# Designing a minibinder for MSS4

The target is the guanine nucleotide exchange factor MSS4.

Target sequence: MEEAAAAAAAAAAGEEEEEEAAAAGRERELVSADGRNRKAVLCQRCGSRVLLPGAALFSQRQLFLPSMRKKPALVDGSDPDGDLLQDHWLVDDMFSFENVGFTKDVGNIKFLVCADCEIGPIGWHCLDDKKSFYVALERVSHE

Starting binder sequence: QKKKKKKEDDELYFYLTKMLMRILKILERLEKEVEGEGSEIGKIIEEMIIIVKKIKENLIYNN

A model of the two together, with the target as the first chain:
């Protein structure tokens, strides 16, 4: 019984190391030496380009984004379901986006969506900080 | 009924911001086409870009 518990603990530790190594590998693939996106950022559903290579900075900030859905801008009120996401592409000018839409205000937040297919939220913007736009790495593709 | 009207207003808002983005892309292409003259046309296009950006900012933040 103690050996089975030790084996389970070792397996759990191995899984954590594997996740950390994969995340570090993905970060190296996606983030340049100067901290910018190496690849274009695309909508996962329609492939529309959201950002050109080099347009954003990699930023780690825990932000809550509601669950992905079609046309979240048409959903009334705030949606309590969603994810706390850590890894984001930070953009300091809304005009750096190739193809992004903004929801109306939800409190002091606007969410970002794909301008073509309207799926989202893919991003987060606080109205109190007009030079900070965040796009979640997990909610976009990179090519 | 309120829900339907809000949904229509949100659709119009989103549509307008998308059209302003398309206009901006067209203007930026025109700016590249007239590059190199330091021309009256180039200055007019630059001014139009400024105006379209201001309209889009107002639409997004002051809707």
């Amino acid at each position: 019984m103690e050996e089975a518990a030790a084996a389970a603990a070792a397996a759990a530790a191995g899984e954590e190391e594997e996740e950390e190594a994969a995340a570090a590998g993905r970060e190296r693939e996606l983030v340049s030496a100067d901290g910018r996106n190496r690849k274009a950022v695309l909508c996962q559903r329609c492939g529309s380009r959201v950002l050109l290579p080099g347009a954003a900075l990699f930023s780690q900030r825990q932000l809550f984004l509601p669950s992905m859905r079609k046309k979240p801008a048409l959903v009334d009120g705030s949606d309590p379901d969603g994810d706390l996401l850590q890894d984001h592409w930070l953009v300091d000018d809304m005009f750096s986006f190739e193809n992004v839409g903004f929801t109306k205000d939800v409190g002091n937040i606007k969410f970002l969506v794909c301008a073509d297919c309207e799926i989202g939220p893919i991003g987060w913007h606080c109205l109190d900080d007009k030079k900070s736009f965040y796009v979640a790495l997990e909610r976009v593709s990179h090519e | 009924q309120k829900k339907k009207k809000k949904k229509e207003d949100d659709e119009l808002y989103f549509y307008l911001t998308k059209m302003l983005m398309r206009i901006l892309k067209i203007l930026e292409r025109l700016e590249k086409e007239v590059e190199g003259e330091g021309s009256e046309i180039g200055k007019i296009i630059e001014e139009m870009i400024i105006i379209v950006k201001k309209i889009k900012e107002n639409l997004i933040y002051n809707n």

All structures and binding outcomes here are computed predictions, not laboratory measurements.

## 1. F14Y, M21V and E57Y

What do these substitutions do to the starting binder? Together they are predicted to be harmful, and the variant cannot be placed reliably. Originally, F14 meets the target's G101, V113, A115 and E118, M21 meets N99, and E57 meets M94 and F95. No single substitution can be blamed.

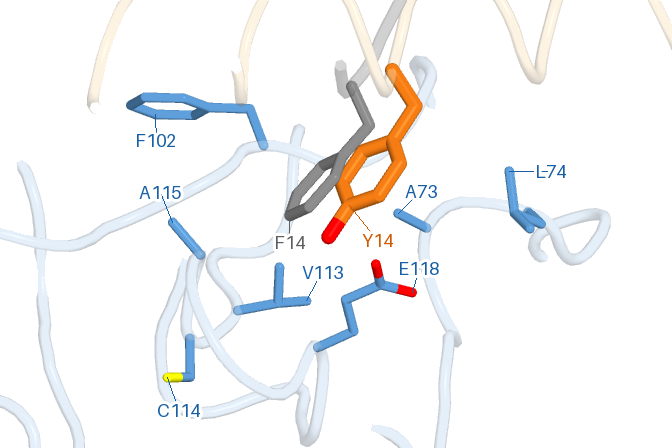
F14Y near target V113, A115 and E118, with the old side chain gray, the new one orange and target residues blue. Only one of the repeated predictions is pictured each time, with dashes for its possible hydrogen bonds; a bond that most other predictions lack is treated as absent in the text.

## 2. S39G, E57L and I60V

How does this loop and helix 2 combination fare? It is predicted to destabilize the complex greatly, leaving the pose uncertain. S39 has no lasting target contact, but E57 and I60 both lie against target M94, making them likelier culprits.

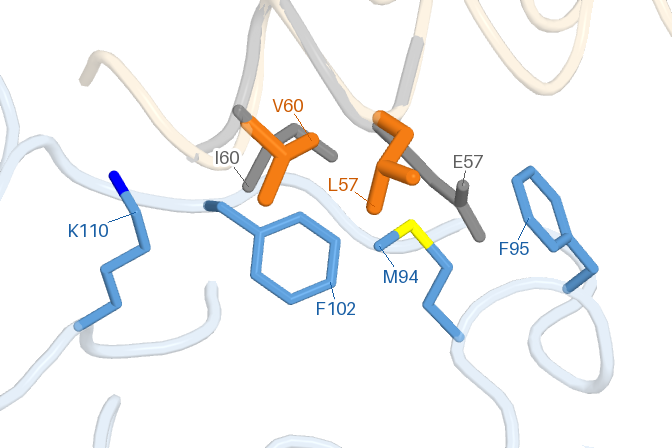
E57L and I60V, overlaid on the parent's pose, near target M94, F95 and F102.

## 3. Y61F

What happens without this helix 2 hydroxyl? The substitution is predicted to be harmless but no improvement, so it is not kept. The ring stays against target M94, H125 and L127, trading K130 for K110 and F133. Its lost hydrogen bond to H125 appears dispensable.

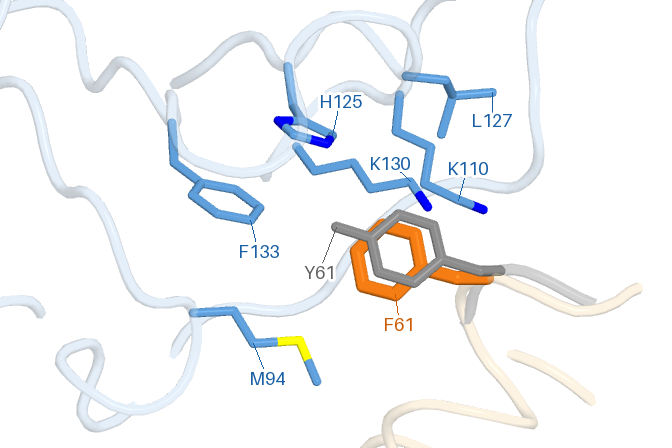
Y61F among target M94, H125, L127 and F133.

## 4. Y61W

How does a larger ring do here? It is computed to be unfavorable. Tryptophan also loses the hydrogen bond to target H125, but touches the same residues as phenylalanine. Contacts therefore do not explain the difference, though bulk might.

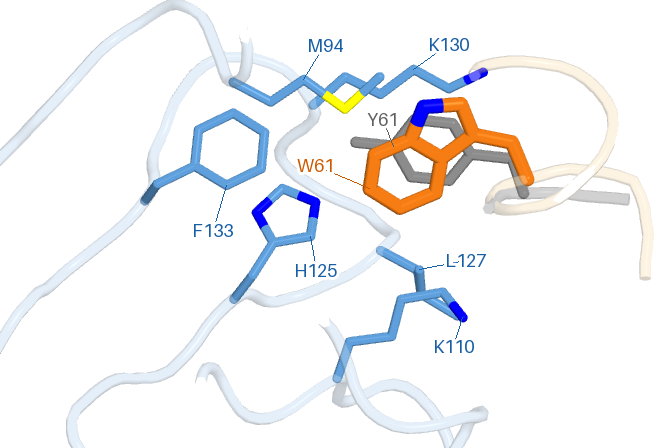
Y61W among target M94, H125, L127 and F133.

## 5. K53A

What follows from shortening this helix 2 lysine? Binding is predicted to diminish sharply, and no dependable pose emerges. K53 rests against target F95, suggesting that its long hydrocarbon stem covers a ring that alanine cannot reach.

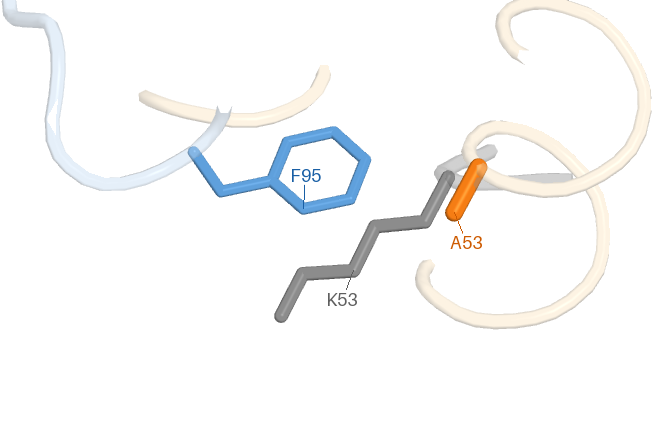
K53A beside target F95.

## 6. I60L

How does isoleucine's isomer compare? The predicted effect is negative. Leucine still touches target M94, F102 and K110 and adds F133, but the backbone hydrogen bond to K110 disappears. Binder Y13 and M21 also lose contacts, so the altered branching may shift the whole fit.

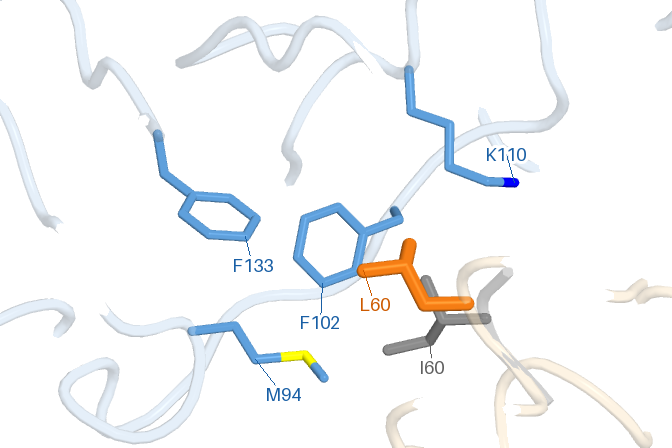
I60L among target M94, F102, K110 and F133.

## 7. K7L

What does leucine do early in helix 1? It is computed to be neutral, and the parent stays. Both side chains only graze target L74, probably too lightly for hydrophobicity to matter. A new contact between binder K25 and target E98 brings no net gain.

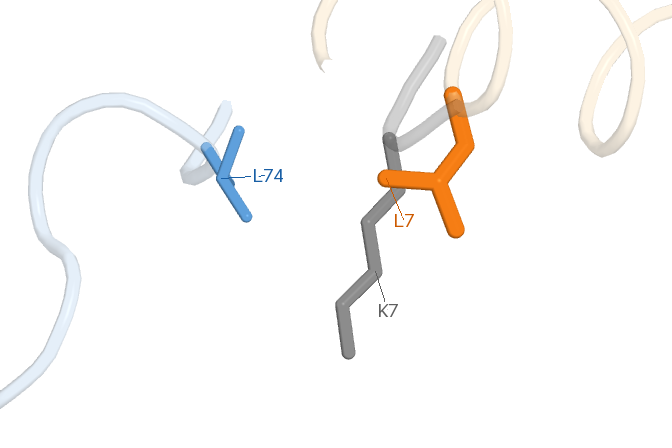
K7L near target L74.

## 8. D10V, M21L and E57L

What comes of these hydrophobic replacements? They are predicted to be very harmful, with no trustworthy pose. Valine cannot reproduce D10's salt bridge to target K104, but the residues facing target N99, M94 and F95 change too, so the cause is unresolved.

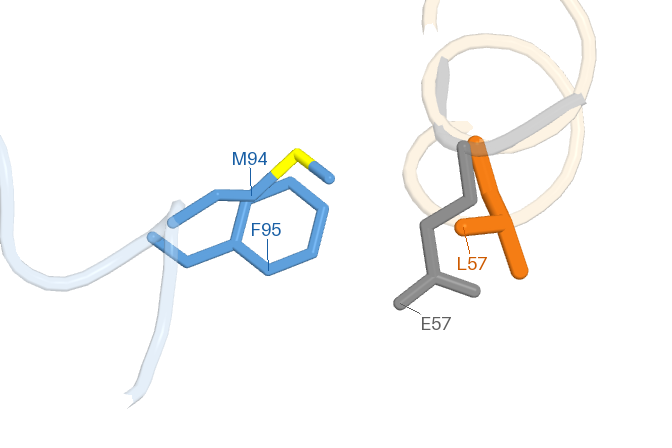
E57L, overlaid on the parent's pose, beside target M94 and F95.

## 9. Y61E

What if an acid replaces the ring? This is predicted to stabilize the complex, and the variant becomes the parent. Glutamate gives up tyrosine's packing and only brushes target K130, whose positive charge may suit it. Elsewhere, binder Y13 switches its hydrogen bond from target K110 to the F102 backbone, and binder N63 gains a backbone bond with target D105. The benefit may be partly indirect.

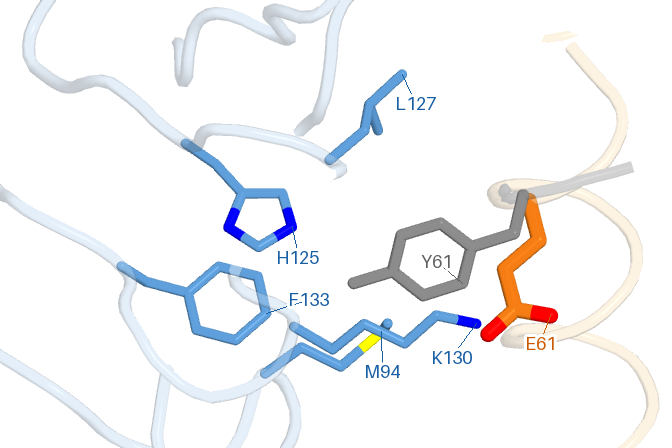
Y61E near target M94, H125 and K130.

## 10. I60M

How does methionine fare in the new parent? It is predicted to diminish binding. The local contacts survive, but binder M21 leaves target A115 and binder K25 loses its hydrogen bond to target N99. As with leucine, a different shape here seems to disturb helix 1.

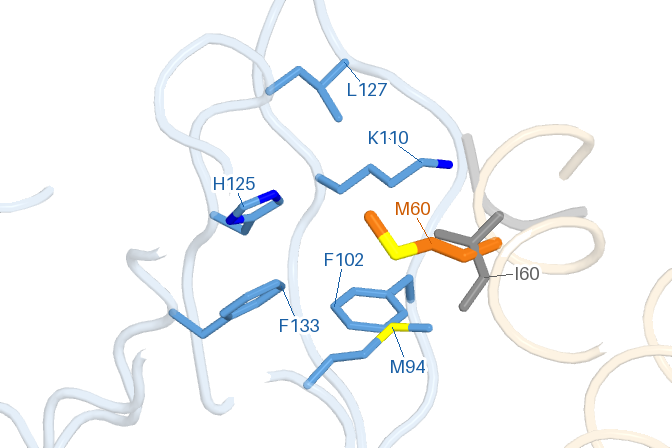
I60M among target M94, F102 and K110.

## 11. D10G, M21I and I60V

What is the result of this combination? It is computed to be strongly unfavorable, and the binder's placement is unclear. Glycine removes the salt bridge to target K104 and tends to loosen helices, while valine offers target M94 and F102 less surface. The role of M21I, near target A115, cannot be separated.

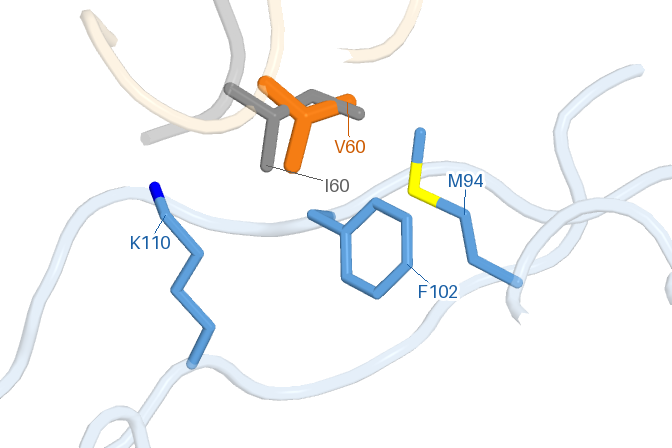
I60V beside target M94, F102 and K110.

## 12. K6E, K25E and I60S

How do charge reversals and a serine fare together? The predicted effect is strongly negative, without a reliable pose. The parent's lysines sit by target D76 and E98, which could repel glutamates. Serine is also small and polar for the site beside target M94 and F102. Any of these could contribute.

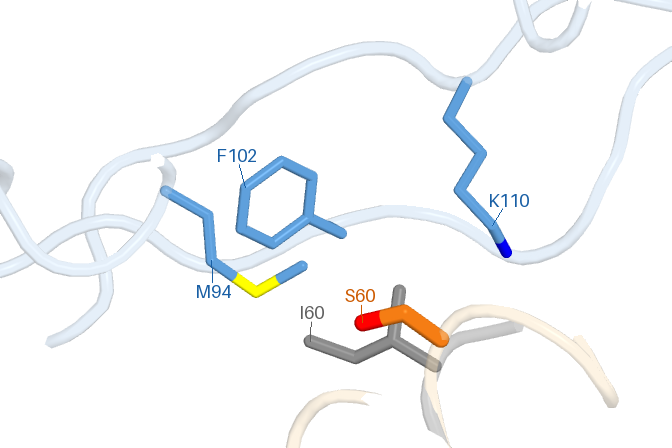
I60S, overlaid on the parent's pose, near target M94, F102 and K110.

## 13. D10Q, K18M and I60Y

What does this set do? It is predicted to destabilize the complex severely, and its pose is unresolved. Glutamine lacks the charge for target K104, methionine cannot replace K18's hydrogen bond to the target's A115 backbone, and tyrosine may crowd position 60. Their shares are unknown.

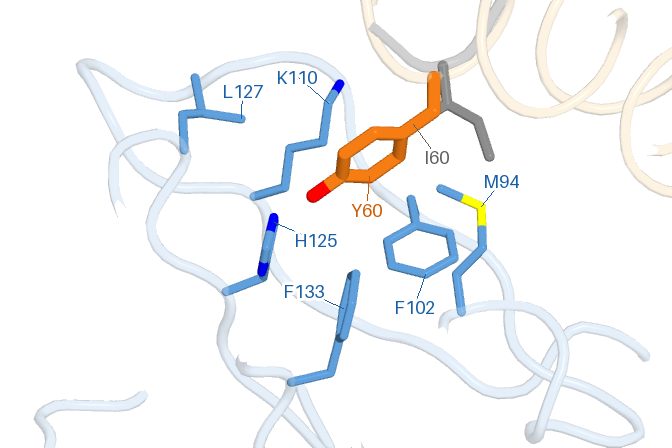
I60Y, overlaid on the parent's pose, among target M94, F102 and K110.

## 14. E8L

What effect does this helix 1 leucine have? It is predicted to be harmful. E8 has no persistent target contact, whereas L8 makes a backbone hydrogen bond to target K104. Meanwhile, binder K18 loses its bond to target A115 and binder N63 stops leaning on K104, suggesting a shifted pose.

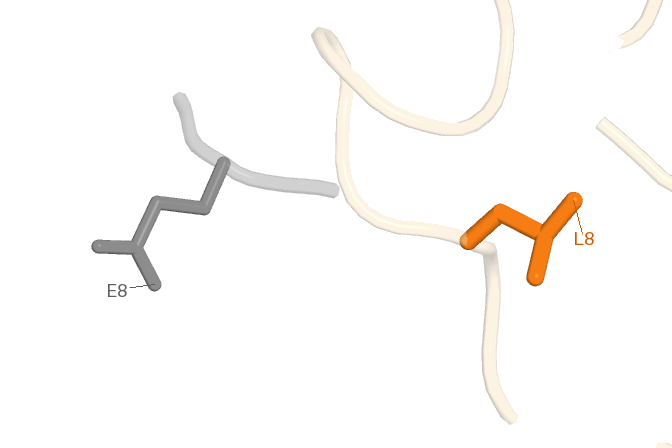
E8L, with the parent overlaid on the new pose and no target residue near enough to draw.

## 15. Y13L

What happens when leucine replaces this helix 1 tyrosine? Predicted binding diminishes greatly, and the pose becomes uncertain. Y13 lies along target K104 and hydrogen-bonds to the target's F102 backbone. Leucine has neither ring nor hydroxyl, and either loss could matter.

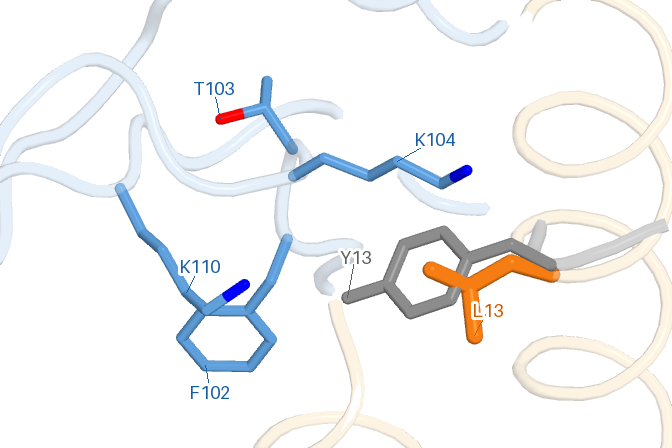
Y13L, overlaid on the parent's pose, near target F102, K104 and K110.

## 16. D9A, E11K and Y13I

How do these neighboring substitutions perform? They are computed to be unfavorable. K11 keeps E11's contact with target L74, but A9 and I13 make no lasting target contact. Like charges also approach, binder K6 to target K104 and binder D10 to target D76. Losing Y13 plausibly contributes, though it is not isolated here.

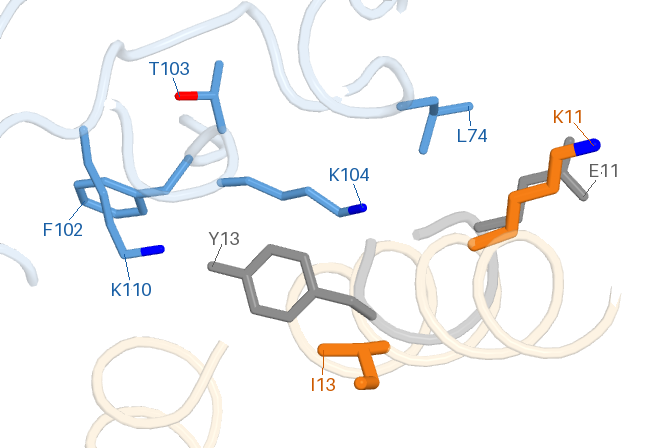
Y13I and E11K near target L74, F102 and K104.

## 17. D10Y, M21L and N63G

What follows from changing helix 1 and the C-terminus together? The predicted effect is markedly negative, with no credible placement. D10 and N63 both touch target K104 in the parent, so its hold may weaken from both sides. M21L, near target A115, could also contribute.

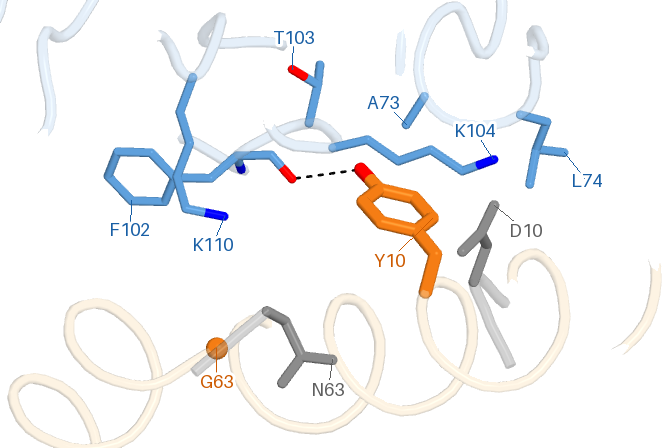
D10Y and N63G near target T103, K104 and K110.

## 18. M21I, E33A and K56L

How does this trio compare with the parent? It is predicted to boost binding greatly, and all three substitutions are kept. I21 exchanges methionine's contact with target A115 for E98, V100 and F102. L56 stays against target F95, where an uncharged, hydrophobic side chain may fit better. Position 33 remains away from the target.

Binder Y13 now lies against target F102 and T103, and its hydrogen bond returns to K110, while D10's salt bridge is lost. Better hydrophobic packing is a plausible explanation, but no substitution earns the credit alone, and M21I also appears in the much poorer variant 11.

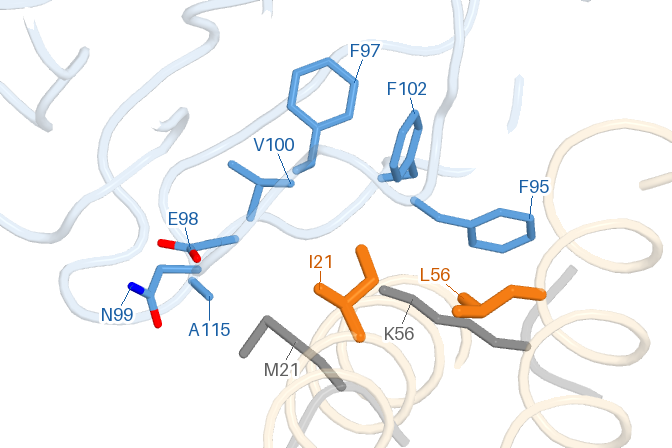
M21I and K56L near target F95, E98, V100 and F102.

## What the predictions favor

The best design carries M21I, E33A, K56L and Y61E. It is predicted to bind far better than the start, with a confidently modelled interface.

Final binder sequence: QKKKKKKEDDELYFYLTKMLIRILKILERLEKAVEGEGSEIGKIIEEMIIIVKKILENLIENN

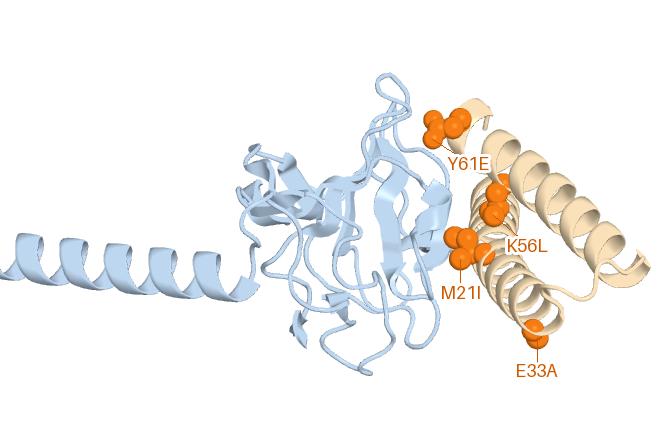
The final complex, with the target pale blue, the binder pale orange and side chains that differ from the start as orange spheres.

The predictions favor covering the target's hydrophobic M94, F95 and F102. Binder position 60 prefers isoleucine against M94 and F102, and even leucine or methionine does worse. Target F95 is covered by binder L24, L56 and the long side chain of K53, which should not be cut to alanine. Binder I21 and L56 suit this surface, although their support comes from a combined variant.

On helix 1, the predictions favor tyrosine at 13, offering both a ring and a hydrogen bond, with F14 against target G101, F102 and V113. Binder K18 and R22 form modelled salt bridges with target E118 and D116, though neither is tested alone. At binder position 61, glutamate is preferred to the aromatic rings tried, and in the final model it reaches target H125 and K130.

The changes to avoid are reshaping I60, shortening K53, replacing Y13 with an aliphatic residue, and placing tryptophan at 61. Leucine at the margins is no shortcut either, since it is predicted to be neutral at binder position 7 and harmful at 8.